The target was an HTH luxR-type domain-containing protein from Bacillaceae, possibly a single domain of it.

Target sequence: MITLTPKEQEVLQRIAEDKTNNDISEELGISKRTVEHHISSIIRKLNVDSRVGAVVIAIKIGLLHI

Starting nanobody (VHH), numbered sequentially along the chain: QVQLQESGGGLVQAGGSLRLSCAASGNLSNVLLEGWYRQAPGKEREFVAGIYRGGSTAYADSVKGRFTISRDNAKNTVYLQMNSLKPEDTAVYYCAVFKYASSRSREIKDYWGQGTQVTVSS

All structures and binding effects described here were predicted by computation, and none is an experimental measurement.

Trial 1 made two mutations in the starting binder's CDR3, F to Y at position 98 and D to T at position 110. F98 had rested against target K60, while D110 had no consistent contact. The pair was predicted to impair binding severely, and the starting design remained the incumbent. The mutant could not be placed reliably on the target, so there were no contacts to show whether the added hydroxyl or the lost charge mattered more.

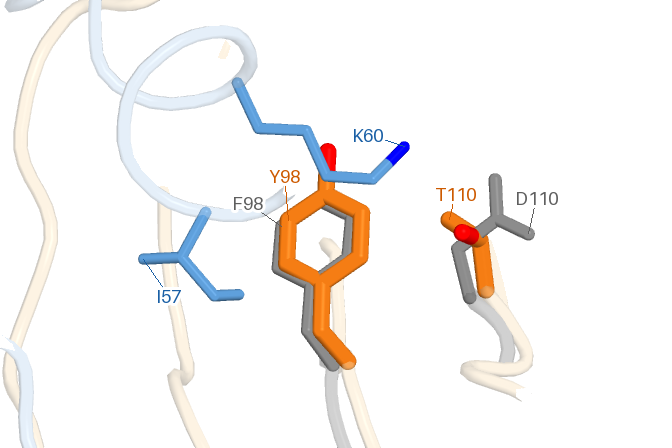
F to Y at position 98 and D to T at position 110 near target I57 and K60, with old side chains in gray, new ones in orange and target residues in blue. Throughout, dashed lines are the polar contacts of just the one model drawn; only those that persist from model to model count as bonds in the text.

Trial 2 changed L to I at position 32 in CDR1, where the leucine had only grazed target N47, V48 and I57. This was computed to be favorable, and the mutant became the incumbent. I32 settled against N47 and I57 and made a backbone hydrogen bond to N47, while binder Y100 gained contact with target V48. Isoleucine is similarly hydrophobic but branches closer to the backbone, a shape that probably fitted this surface more snugly.

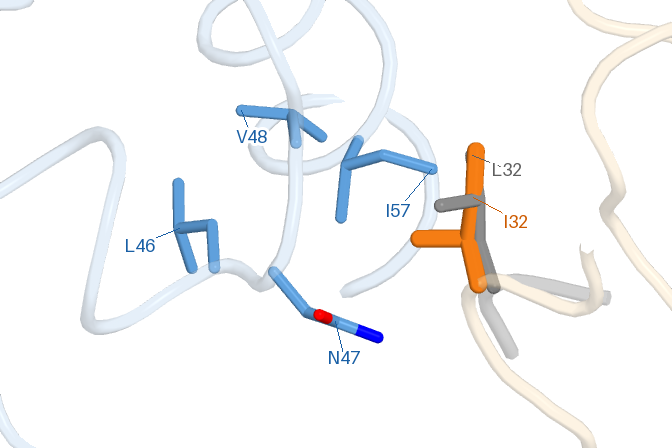
L to I at position 32, with target L46, N47, V48 and I57.

Trial 3 combined T to Y at position 57 in CDR2 with Y to H at position 100 in CDR3. T57 had shared a backbone-to-backbone hydrogen bond with target I2. Y100 had lain against target V48 and D49 and hydrogen-bonded to the D49 backbone. Predicted binding was sharply diminished, and the incumbent stayed. No dependable arrangement of the complex emerged, and with two contact sites altered at once, neither mutation could be singled out.

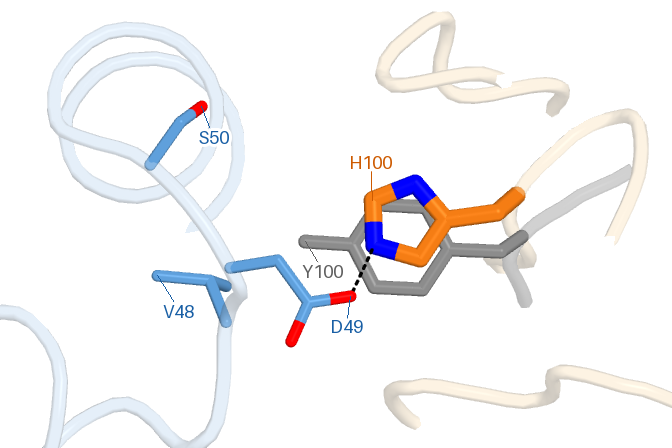
Y to H at position 100, with target V48, D49 and S50.

Trial 4 introduced Y to F at position 52 in CDR2 and K to A at position 99 in CDR3. Y52 had contacted target I2, L46 and N47, and K99 had made no lasting contact. Together the mutations were predicted to boost binding, and both joined I32 in the new incumbent. F52 kept I2 and L46 and exchanged polar N47 for I57 and I61, although binder I32 lost its hydrogen bond to N47. A99 stayed off the target. Removing the hydroxyl plausibly let the ring sit among hydrophobic side chains, but this trial alone could not divide the credit.

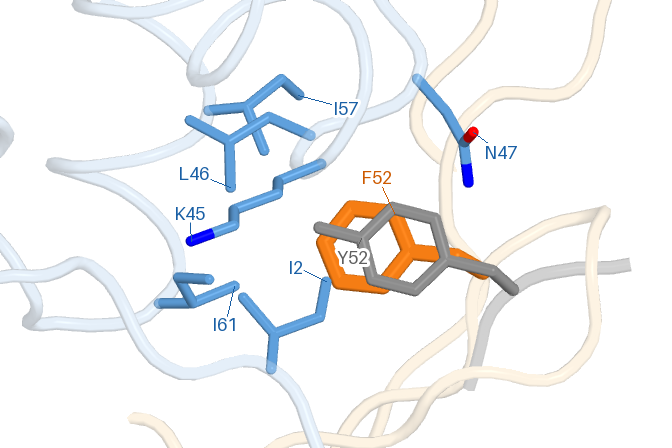
Y to F at position 52, with target I2, L46, N47, I57 and I61.

Trial 5 tested K to R at position 109, a CDR3 residue with no regular target contact. The mutation was computed to be neutral and was not kept. R109 likewise stayed clear of the target, though neighboring I108 picked up target G53. Exchanging one positive side chain for another away from the interface apparently mattered little.

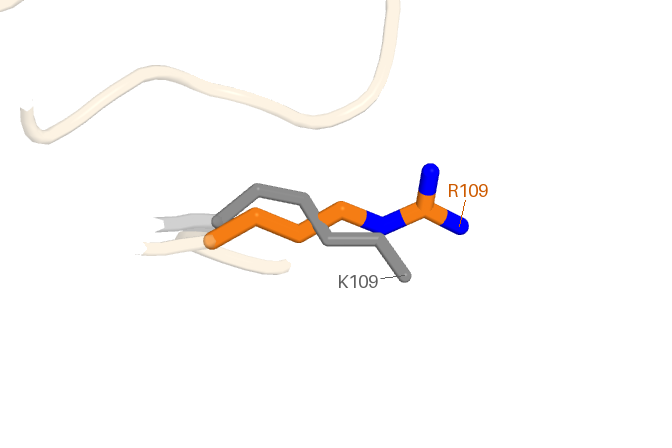
K to R at position 109, with no target residue close enough to be drawn.

Trial 6 paired Y to A at position 100 with I to T at position 108, both in CDR3. Y100 had covered target V48 and D49, and I108 had lain against V56 and I57 in a target helix. The combination was computed to be strongly unfavorable and was dropped. A100 lost hold of the target, and T108 instead touched and hydrogen-bonded to target K60. Binder D110 gained a salt bridge with K60, and binder R106 shifted from target S50 to V52. The new polar interactions seemed a poor substitute for the lost aromatic and aliphatic packing.

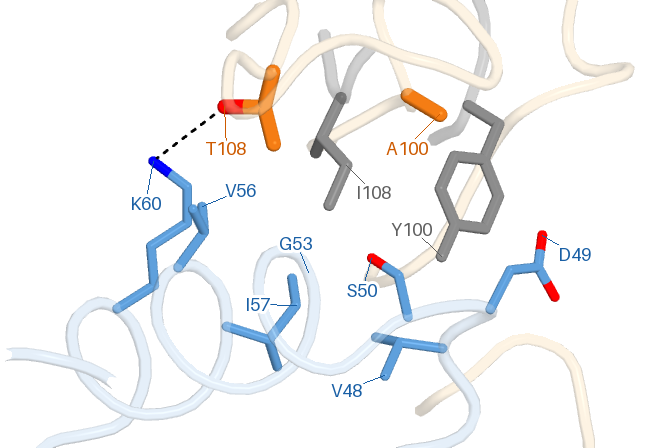
Y to A at position 100 and I to T at position 108, with target V48, D49, V56, I57 and K60.

In trial 7, the mutation was R to N at position 53 in CDR2, where the arginine had just brushed target N47. Predicted binding was essentially unchanged, so the incumbent stood. N53 was equally marginal, and binder I32 regained its backbone hydrogen bond to N47. Neither that bond nor the charge at position 53 appeared decisive.

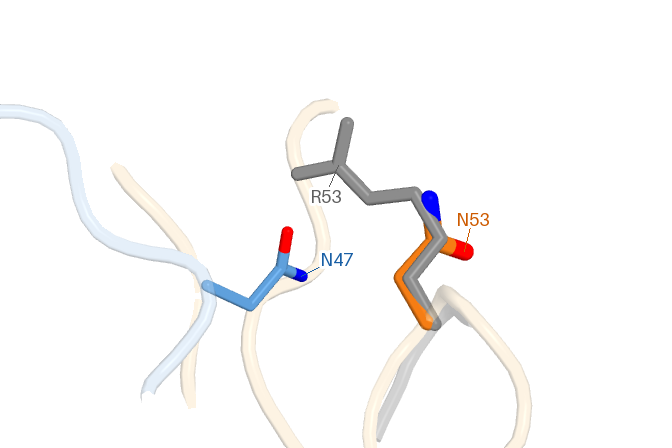
R to N at position 53, with target N47.

Trial 8 made T to K at position 57 and Y to S at position 100, replacing the residues that had hydrogen-bonded to the backbone of target I2 and D49, respectively. The pair was predicted to diminish binding greatly and was discarded. K57 preserved the bond to I2, which uses only main-chain atoms, but S100 made only glancing contact with D49. Serine has a hydroxyl without tyrosine's reach or flat surface, which probably contributed, although a cost from the lysine could not be excluded.

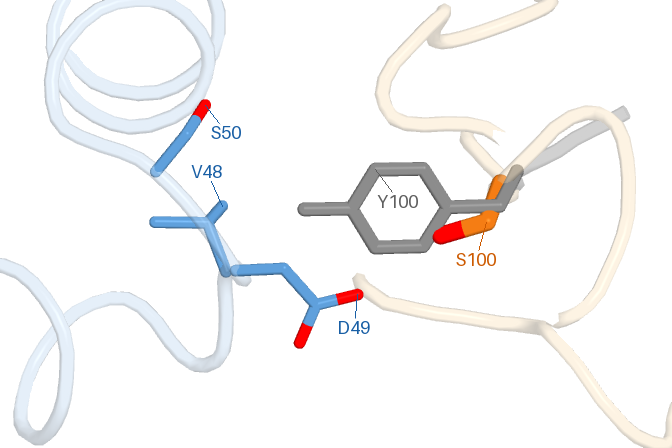
Y to S at position 100, with target V48, D49 and S50.

Trial 9 changed F to M at position 52 and I to S at position 108. F52 had nestled among target I2, L46, I57 and I61, and I108 had met target V56 and I57. A large impairment of binding was predicted, leaving the incumbent in place. M52 retained its neighbors except I57, while S108 came away from the target. Binder Y100 also lost target D49, and binder R106 lost target S50. Binder L33 gained target I57 and K60, and binder R53 made a backbone hydrogen bond to target N47, but these did not compensate. Thinning the hydrophobic contact at both sites may have unsettled CDR3 more broadly.

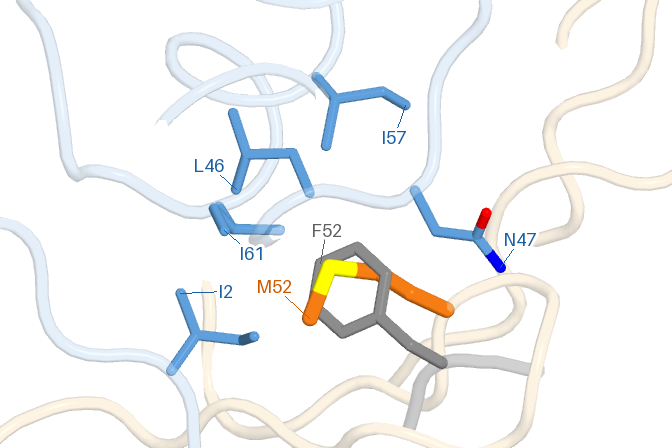
F to M at position 52, with target I2, L46, I57 and I61.

Trial 10 tested Y to A at position 100 alone, removing the side chain that had spanned target V48 and D49. It was predicted to impair binding and was not adopted. A100 had no persistent contact, supporting a real contribution from the tyrosine. The penalty was smaller than in trial 6, which implied that I to T at position 108 had added a cost of its own there.

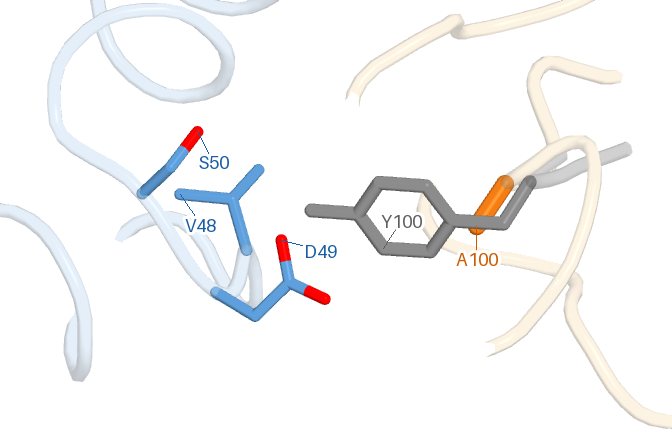
Y to A at position 100, with target V48, D49 and S50.

Trial 11 tried Y to K at position 100, again replacing the ring that had lain across target V48 and D49. This was computed to be unfavorable, and the incumbent kept Y100. K100 formed a salt bridge with D49, and binder I32 reached V48, but the tyrosine's packing and its hydrogen bond to the D49 backbone were gone. A charge pair on a flexible side chain, probably competing with water, seemed worth less than that combination.

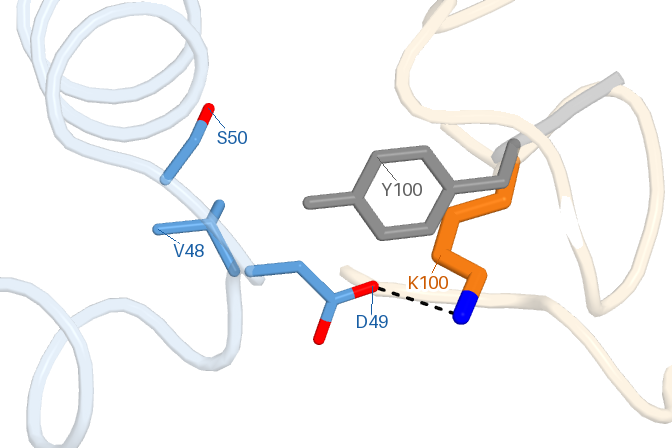
Y to K at position 100, with target V48, D49 and S50.

Trial 12 made the reversal F to Y at position 52, where the phenylalanine had touched target I2, L46, I57 and I61. The mutation was predicted to diminish binding substantially and was rejected. Y52 returned to I2, L46 and N47, giving up I57 and I61. Because A99 remained in place, this isolated position 52 and pointed to the phenylalanine as the likely source of the gain in trial 4. The hydrophobic patch apparently accommodated a hydroxyl poorly.

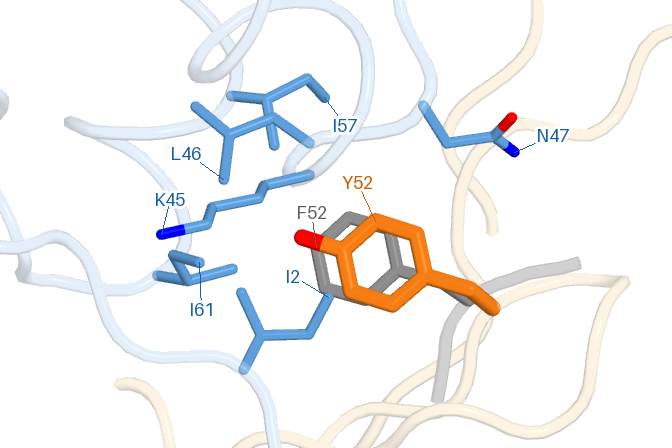
F to Y at position 52, with target I2, L46, N47, I57 and I61.

Trial 13 combined A to R at position 58 in CDR2 with F to I at position 98. A58 had skimmed target I61, and F98 had leaned on target K60. The pair was computed to have little net effect and was not carried forward. R58 lay against I61 and L63 and hydrogen-bonded to the backbone of I61 and G62, while I98 kept K60. Binder I32 and L33 also gained contacts, and binder K64 lost target M1. The contacts did not explain why these additions brought no benefit.

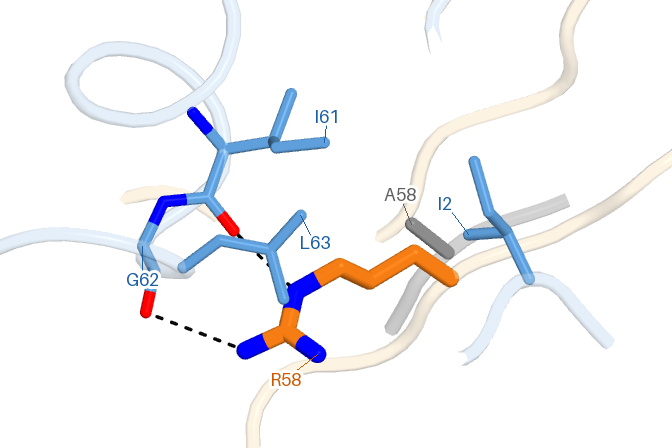
A to R at position 58, with target I2, I61, G62 and L63.

Trial 14 brought together Y to L at position 100 and I to Q at position 108, whose original side chains had covered target V48 and D49, and V56 and I57, respectively. The computed effect was highly unfavorable, and the incumbent held. No trustworthy binding arrangement was found. Leucine lacks a hydrogen-bonding side chain and glutamine would face a hydrophobic surface, so either could have contributed.

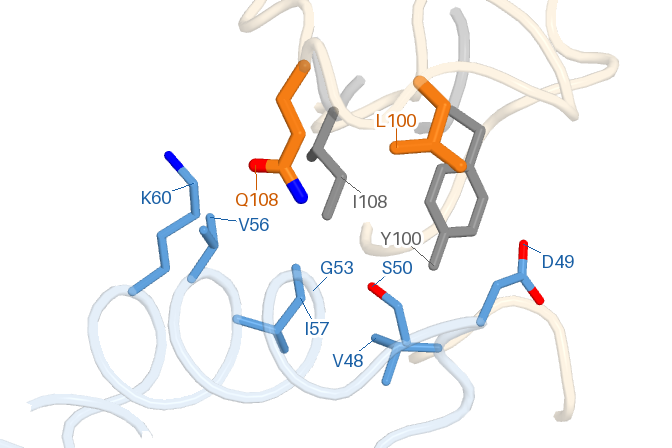
Y to L at position 100 and I to Q at position 108, with target V48, D49, V56 and I57.

Trial 15 changed F to L at position 98, where the ring had rested on target K60. Binding was predicted to stay about level, and F98 was retained. L98 touched both I57 and K60, binder Y59 reached target M1, and binder D110 formed a salt bridge with K60. Along with trial 13, this suggested that a nonpolar side chain sufficed here without being aromatic.

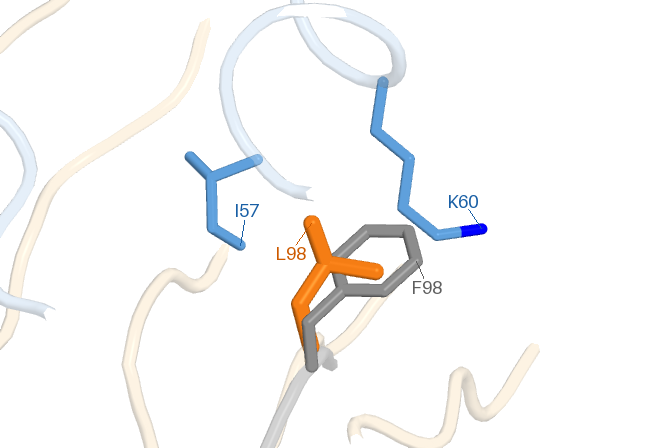
F to L at position 98, with target I57 and K60.

Trial 16 made F to K at position 52, within the cluster of target I2, L46, I57 and I61. The lysine was predicted to impair binding and was not kept. K52 touched I2 and N47 and hydrogen-bonded to the backbone of target K45, abandoning L46, I57 and I61. Binder S56 and K64 lost their target contacts, while binder I32, A58 and F98 gained some. Like tyrosine, lysine seemed to trade the hydrophobic patch for its polar rim, though the contacts did not explain why its penalty was smaller.

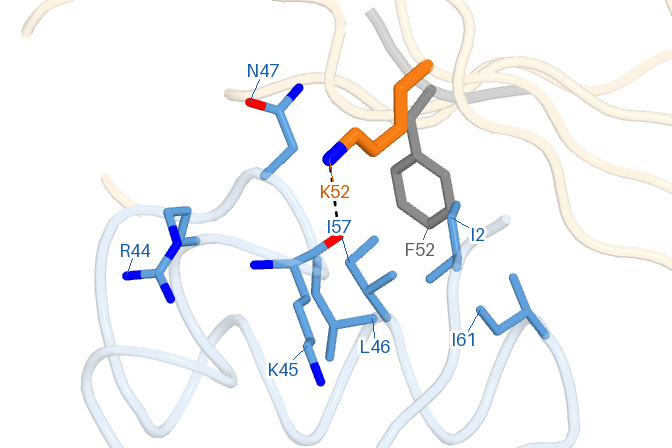
F to K at position 52, with target I2, K45, L46, N47, I57 and I61.

The best design was the incumbent from trial 4, carrying L to I at position 32, Y to F at position 52 and K to A at position 99. These mutations together were predicted to improve binding greatly over the start, with moderate confidence in the modelled interface.

Final sequence: QVQLQESGGGLVQAGGSLRLSCAASGNLSNVILEGWYRQAPGKEREFVAGIFRGGSTAYADSVKGRFTISRDNAKNTVYLQMNSLKPEDTAVYYCAVFAYASSRSREIKDYWGQGTQVTVSS

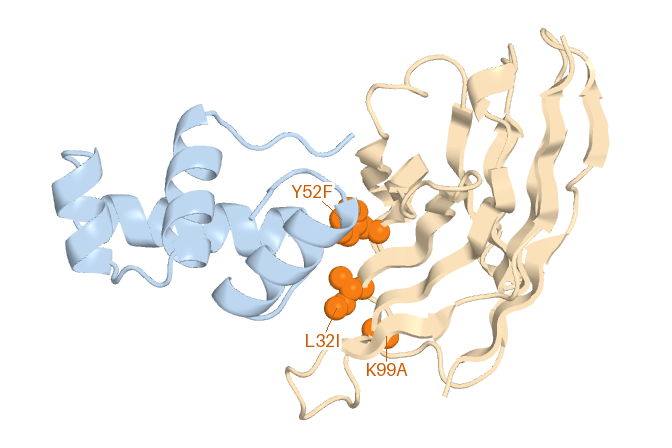
The final complex, with the target in pale blue, the binder in pale orange and the side chains that differ from the start as orange spheres.

Against this target, the predictions favored hydrophobic coverage of target I2, L46, V56, I57 and I61. The binder supplied it best with phenylalanine at position 52 and isoleucine at positions 32 and 108. They also favored tyrosine at binder position 100, which both covered target V48 and D49 and hydrogen-bonded to the D49 backbone. Position 98 accepted phenylalanine or leucine against target K60, and positions 53 and 109 tolerated the substitutions tried.

Around this core, binder L33 and F47 met target I61, S56 met target I2, K64 met target M1 and R106 met target S50. Binder Y37 and T57 hydrogen-bonded to the backbone of target K60 and I2, respectively. None of these was mutated alone, so their side-chain preferences remained open. The predictions argued against a hydroxyl or charge at position 52, against replacing Y100, and probably against polar residues at position 108. New hydrogen bonds and salt bridges did not make up for lost hydrophobic packing in any of these models.